Designing a minibinder against ribosomal protein bL20

The target is large ribosomal subunit protein bL20 from Methylacidiphilum infernorum: MARATNAPQSRKRRKRLLRDARGFRGRRSKLFRYAKDALYKARYWSYRDRKNRKREFRALWIQRINAACRKRGMTYSRFMEALRKAGIGVNRKMLAELAVRSQEDFDQIFKLAKEGNLAS

The starting design is a 92-residue minibinder: PEISDMDPNDPEYIESRARSREIVAAAGIDPDSKFGELYQRLLRAVMYFARHGDFDKTMRELDKVEALAREYGNYNAVARITVIRYLIRKLQ

Predicted starting complex, target first:
């Protein structure tokens, strides 16, 4: 697409594009997308038949979550059951990322899973 | 002032309220329900941070939303707020 040579119009178009993207541009726009997507119910399932590579990523996520759970005296399976019973819908990708990158935040979710089950 | 205490006549606040309500309704959630109102407030805090990058004000607003989620017994909302705080800190 040819770039406009009219400086006022080109600057205005670039400014509008940057404002639309910059309101939520880059990593900040991913934050907003996360919050919006988390709001949408899993609605039964996301039945996208996934390629083998996605299943390999899931196995890595599970290994990371399991290691974090074991440090805290619980198996992965019991932790995931506790999350389900507490109604907590944080996905495995994010749990794995917290397990690796922020043990403090993982601990908070771990405690929530336990608290939700004790209340029952 | 906190994000939730913004001037009700501020055009940014008016827009964010309308947008958050529209998003919640589009997700099939009654925007006037407890969860609908809670999540709208969460979305507005995130929109505010995405626009302004004001870490301290956003975290204080998230504290208020978390307290309300805990009062409602909504552990899922508290967990989602935990992830959102992490993502905000990661951007710093």
């Amino acid at each position: 697409m040819a770039r406009a040579t009219n400086a006022p119009q080109s600057r205005k178009r670039r400014k509008r594009l940057l404002r639309d993207a910059r309101g939520f541009r880059g990593r900040r726009s991913k934050l907003f997308r996360y919050a919006k997507d988390a709001l949408y119910k899993a609605r039964y399932w996301s039945y996208r038949d996934r390629k083998n590579r996605k299943r390999e990523f899931r196995a890595l996520w599970i290994q990371r979550i399991n290691a974090a759970c074991r440090k805290r005296g619980m198996t992965y399976s019991r932790f995931m059951e506790a999350l389900r019973k507490a109604g907590i819908g944080v996905n495995r990708k994010m749990l794995a990322e917290l397990a690796v990158r922020s043990q403090e935040d993982f601990d908070q979710i771990f405690k929530l899973a336990k608290e939700g089950n004790l209340a029952s | 002032p906190e994000i939730s205490d913004m001037d009700p006549n501020d055009p940014e606040y008016i827009e964010s309220r309308a947008r958050s309500r529209e998003i919640v309704a589009a997700a099939g959630i009654d925007p006037d329900s407890k969860f609908g109102e809670l999540y709208q407030r969460l979305l507005r805090a995130v929109m505010y941070f995405a626009r302004h990058g004001d870490f301290d004000k956003t975290m204080r607003e998230l504290d208020k939303v978390e307290a309300l989620a805990r009062e409602y017994g909504n552990y899922n909302a508290v967990a989602r707020i935990t992830v959102i705080r992490y993502l905000i800190r990661k951007l710093q």

The site has two mostly helical parts. The binder's helices 1 and 2 lie against a stretch that includes target L31, F32, A35 and L39. Helix 4 reaches from there to a hydrophobic patch formed by target I88, V90, M94, I109 and L112, with the acidic E97 and D105 alongside.

All structures and binding outcomes here come from computation, and none is measured. Each mutant is built on the current lead, initially the starting design. Substitutions are always in the binder, and target residues are marked as such.

1. I23T/F49Y/A50V/T82I is predicted to perform like the starting design. T23 keeps target K36 but loses F32, while V50 trades target F24 for S29 and a backbone hydrogen bond to R28. Y49 rests on target L31 as before. I82 covers the same target D105, Q108 and I109 as threonine, without the hydrogen bond to Q108. Nothing is carried forward.

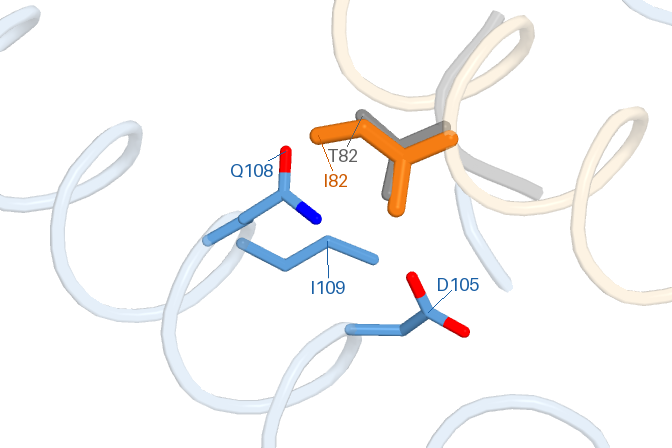
T82I beside target D105, Q108 and I109, with the old side chain gray, the new one orange and target residues blue. Only one of the repeated predictions is pictured each time, with dashes for its possible hydrogen bonds; the text counts only contacts that most of the models share.

2. With R19E/A79V/I84L/L91A installed, the design is expected to be an inferior binder. E19 leaves target F32 for a salt bridge with target R22. V79 adds target V90 and I109, but L84 slips off target L31 and A91 gives up most of its packing. The larger or reshaped side chains at 79 and 84 may disturb how helix 4 sits, though neither is tested alone.

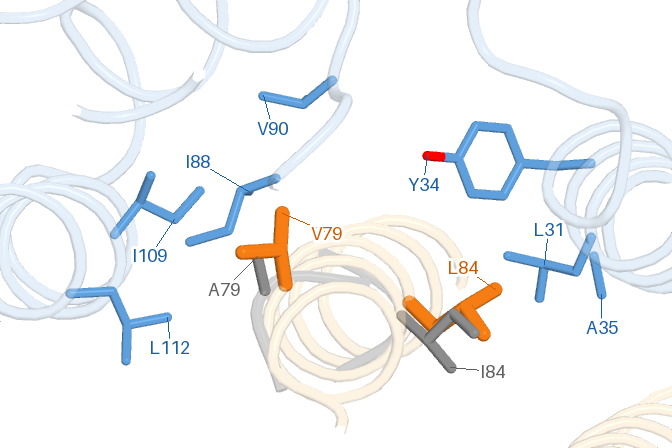
A79V and I84L among target L31, Y34, A35, I88, V90 and I109.

3. If the binder takes on Y75T/R80I, its predicted engagement is preserved. T75 still touches target I88 and L112, losing only G116. I80 cannot hydrogen-bond to the backbone of target A38, but lies against that residue and target A35. Neither original side chain seems essential, and the lead is unchanged.

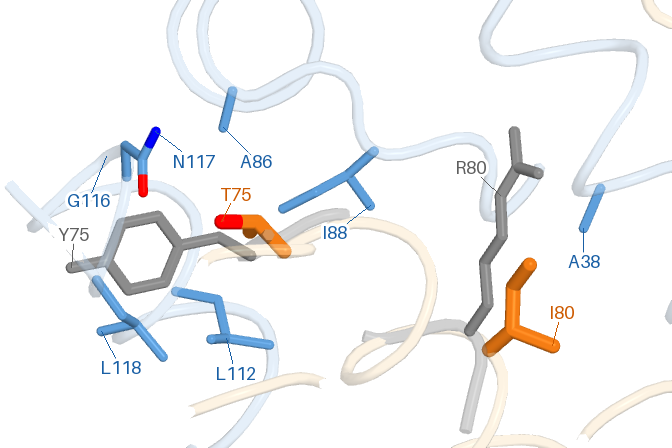
Y75T and R80I with target A38, I88, L112 and G116.

4. For R80M/Y86L, computed binding is sharply down. The complex cannot be modelled reliably, so there are no new contacts to read. In the lead, Y86 touches target M94, E97, L98, R101 and S102 and hydrogen-bonds to E97. Losing that ring and hydroxyl is a plausible cause, although R80M may contribute.

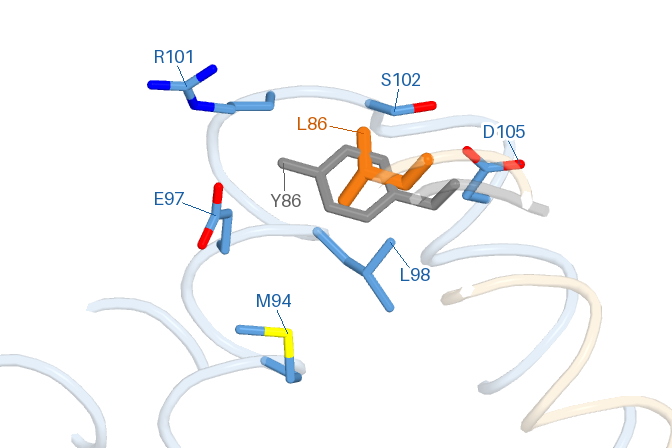
Y86L with target M94, E97, L98, R101 and S102.

5. I23T/A50V/T82I comes out level with the current lead in the prediction. Again T23 loses target F32, V50 moves to target R28 and S29, and position 82 gives up its hydrogen bond. This is the first mutant minus F49Y, so the hydroxyl at 49 appears to matter little.

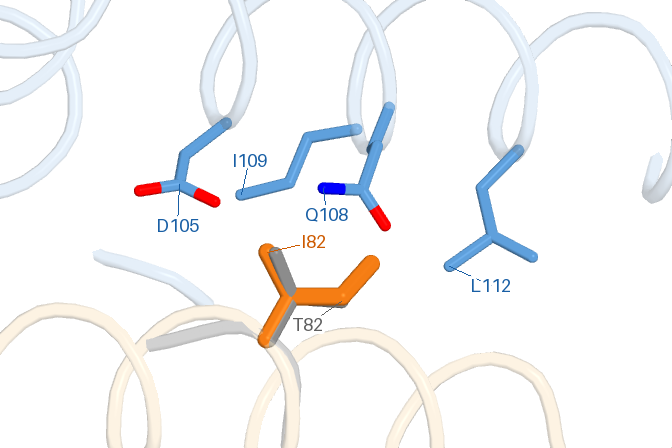
T82I against target D105, Q108, I109 and L112.

6. Installing Y39I/T82M gives a weaker predicted binder. I39 keeps target L39 but has no hydroxyl to bond with the backbone of target A35. M82 shifts from target D105 toward L112 and loses the bond to Q108. Both bonds also vanish in mutants that hold level, so side-chain fit may be the better explanation.

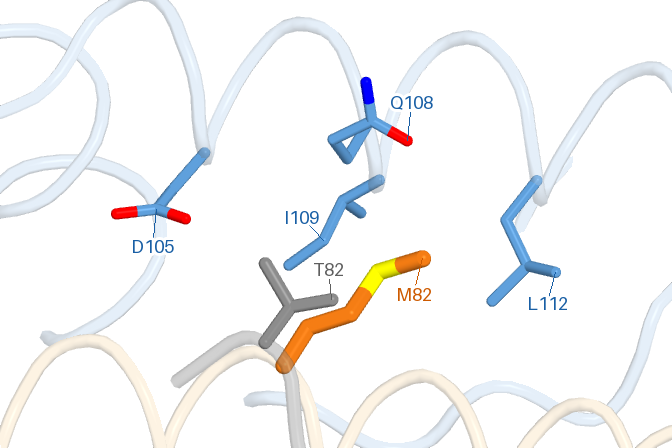
T82M near target D105, Q108, I109 and L112.

7. If the binder takes on R19E/A50V, its engagement is expected to be enhanced. V50 lies against target R28 where alanine touched target F24, and E19 only grazes target F32. R80 also gains a hydrogen bond to the backbone of target G89. Valine offers more nonpolar surface, and glutamate may suit this very basic part of the target. Both have appeared in mutants that did not improve, so the credit stays with the pair. This becomes the current lead.

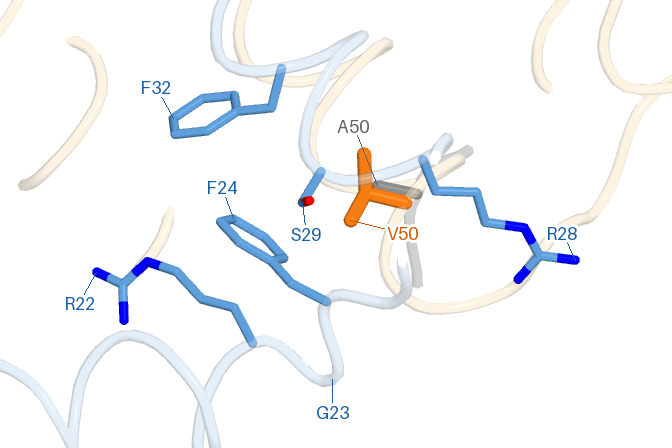
A50V with target F24, R28, S29 and F32.

8. The call for T82I/I84V/L91M is that predicted binding is flat. The smaller V84 keeps target Y34 but loses A35, M91 adds target L31, and I82 keeps the same neighbours. Small gains and losses may cancel, and the lead stays.

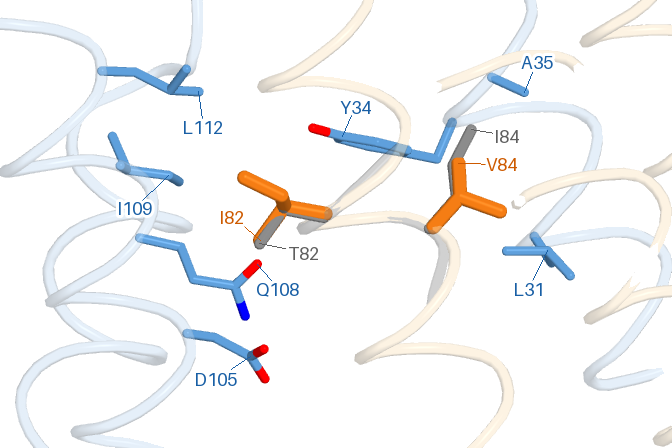
T82I and I84V with target Y34, A35, D105, Q108 and I109.

9. E22A/I23T is modelled as matching the current lead. Position 22 has no lasting contact with the target either way. T23 again holds target K36 and lets go of F32, which suggests that this particular contact is dispensable. Neither substitution is kept.

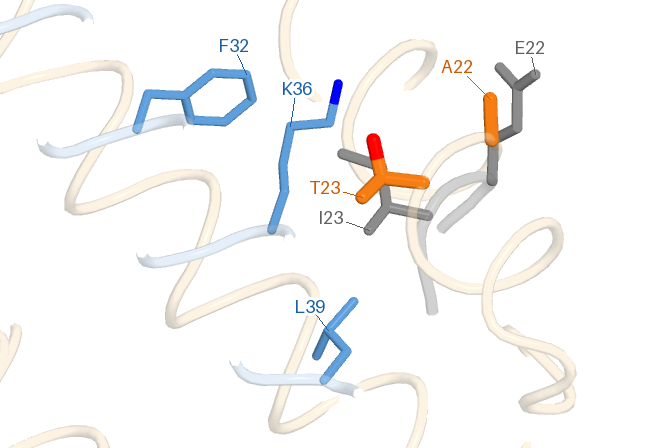
I23T and E22A with target F32, K36 and L39.

10. With F49Y/R80W in place, the design is predicted to bind less well. Y49 keeps its packing and adds a backbone hydrogen bond to target R28. W80 reaches target Y34 and V90 but loses arginine's bonds to the backbone of target A38 and G89, while I84 comes off target Y34 and A35. The bulky indole may be displacing its neighbour.

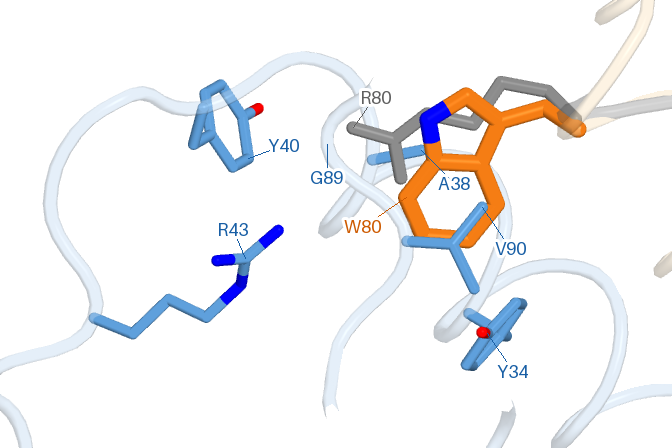
R80W among target Y34, A38, G89 and V90.

11. Give the binder F49Y/T82I, and its modelled engagement is preserved. Both positions keep their packing partners, though I82 cannot hydrogen-bond to target Q108. The lead stays, and the tolerance of F49Y here points to R80W as the likelier problem in the previous mutant.

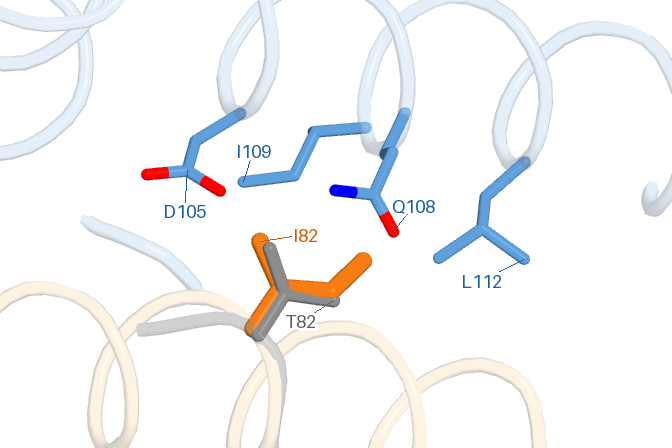
T82I facing target D105, Q108, I109 and L112.

12. For E19I/I23V/F49Y/R80W, predicted binding is down. Helix 1 changes partners, with I19 on target A21 and V23 exchanging target F32 for L18 and Y40. Y49 again adds its backbone bond. W80 now lies on target A38, L39 and A42, once more without arginine's hydrogen bonds, and I84 again loses target Y34. Tryptophan remains a suspect, though it is not isolated.

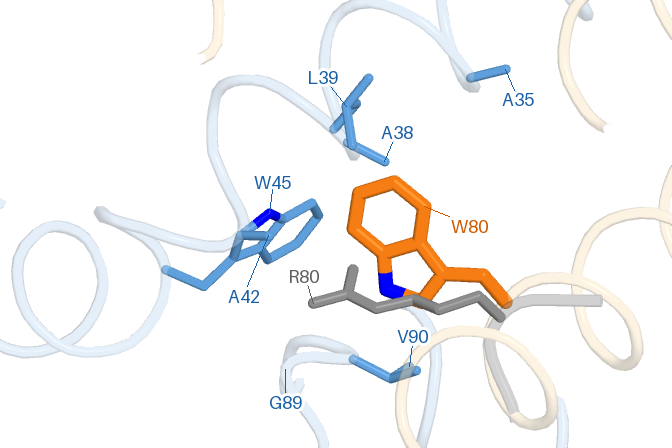
R80W with target A38, L39, A42, G89 and V90.

13. T82I/V83P is predicted to underperform the current lead. P83 touches the same target Y34, V90 and M94 as valine, but Y75 and N76 both lose target I88. Since T82I is tolerated elsewhere, proline is the probable cause: it lacks the backbone NH that a helix needs and may distort helix 4.

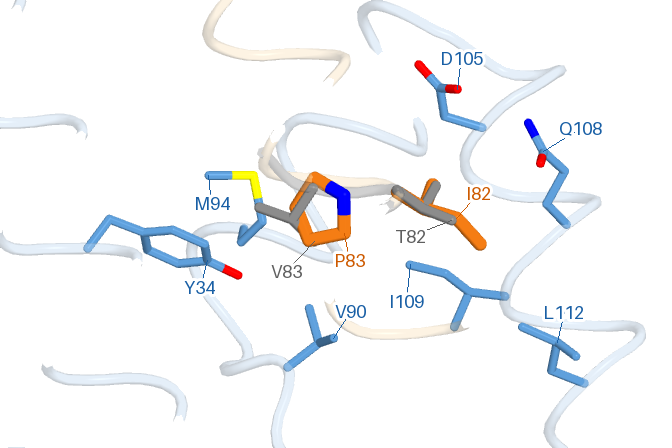
V83P and T82I with target Y34, V90, M94, Q108 and I109.

14. With A27V/G53T installed, the design is expected to be an equivalent binder. V27 keeps target L39 and loses Y40, while loop position 53 only brushes target R28 before and after. The added bulk seems to buy nothing and is not kept.

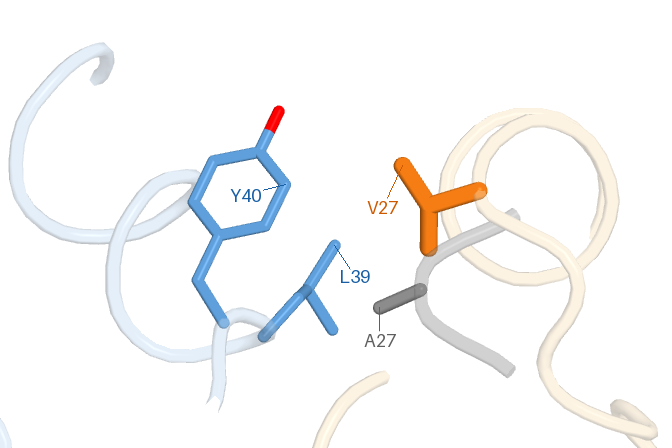
A27V beside target L39 and Y40.

15. If the binder takes on F35N/M47Q/V78I/T82I, its predicted engagement is slightly enhanced. Position 35 still makes no stable contact, Q47 stays on target F32, I78 on target L112, and I82 on target D105, Q108 and I109, minus the hydrogen bond. The isoleucines may fill the hydrophobic patch a little better, but the contacts do not clearly explain the gain. All four substitutions enter the current lead.

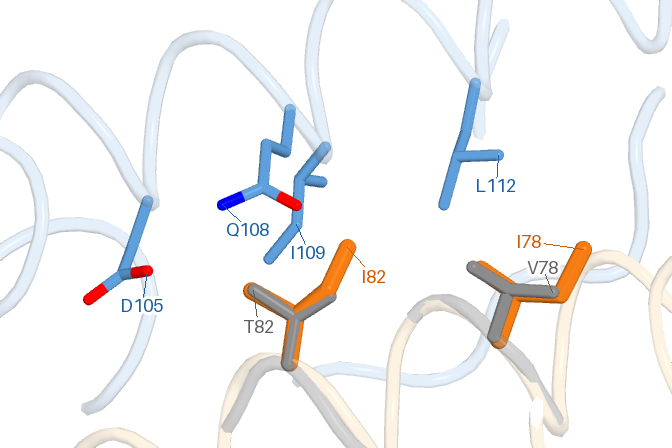
T82I and V78I against target D105, Q108, I109 and L112.

16. The prediction for I23V/R80Y is that binding is flat. V23 loses target F32. Y80 packs against target Y34, A38 and V90 and, unlike tryptophan, keeps the hydrogen bonds to the backbone of target A38 and G89. An aromatic ring can apparently fit here, but the lead is unchanged.

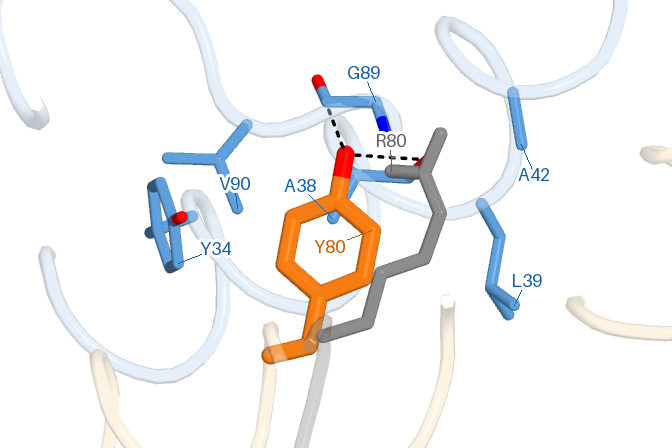
R80Y among target Y34, A38, G89 and V90.

17. E22A/Y75R/N76Q/L91M is computed to perform like the current lead. R75 hydrogen-bonds to the backbone of target A86, while Q76 leaves target I88 and G89 for the backbone of Y40. M91 adds target L31, and A22 stays out of the interface. Contacts are mostly exchanged, and nothing is carried forward.

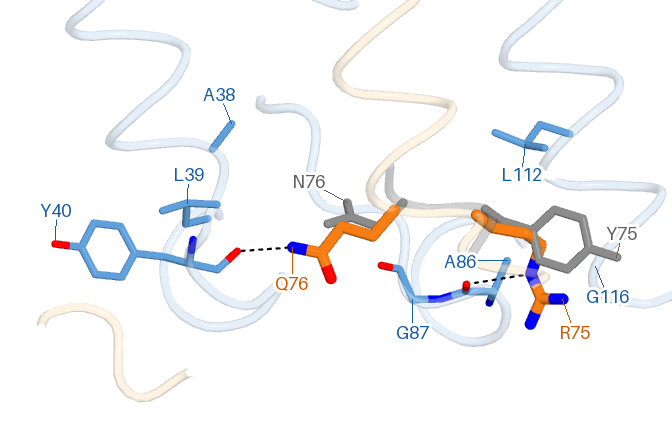
Y75R and N76Q with target Y40, A86, L112 and G116.

18. With A27S/Y75K/L91A installed, the design is predicted to be a superior binder. S27 keeps target L39 but loses Y40. K75 lies on target I88 and L112, where tyrosine touched target I88, E115 and G116. A91 gives up target R27 and R28. Lysine may benefit from the nearby acidic target E115, but no salt bridge appears, and the contacts do not account for the gain. This becomes the current lead.

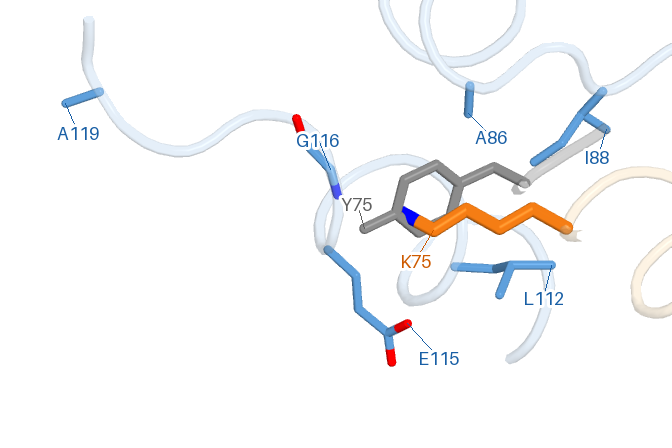
Y75K near target I88, L112, E115 and G116.

The best design overall is this last mutant, which carries R19E/A27S/F35N/M47Q/A50V/Y75K/V78I/T82I/L91A. It is predicted to bind far better than the start, with moderate confidence in the modelled interface.

Its sequence is: PEISDMDPNDPEYIESRAESREIVAASGIDPDSKNGELYQRLLRAVQYFVRHGDFDKTMRELDKVEALAREYGNKNAIARIIVIRYLIRKAQ

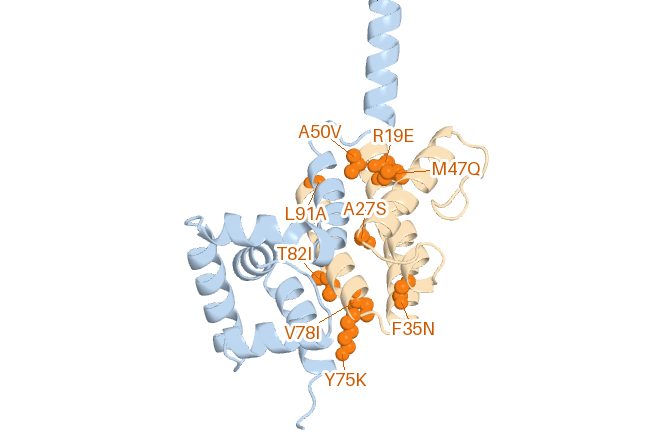
The final complex, with the target pale blue, the binder pale orange and the side chains that differ from the start as orange spheres.

The predictions favor an unbroken helix 4 with a hydrophobic face. I78, A79, I82 and V83 cover the patch around target I88, V90, I109 and L112, while I84, L87 and the binder's I88 meet target L31 and Y34. Polar groups complete that face: Y86 packs broadly and hydrogen-bonds to target E97, and R89 and K90 form salt bridges with target D105 and E97. Arginine at 80 bonds to the target backbone, although tyrosine and isoleucine are tolerated there.

On helix 2, the favored design lays Y39, L43, V46, F49 and V50 along the target stretch from R28 to L39. Around the edges it has glutamate at 19, lysine at 75 and small residues at 27 and 91, each supported only in combination with other substitutions.

The predictions argue against proline at 83, tryptophan at 80 and especially R80M/Y86L. Y39I/T82M and the mutant containing A79V/I84L also fare worse, so those positions call for caution. Extra contacts alone are a poor guide to predicted binding at this site.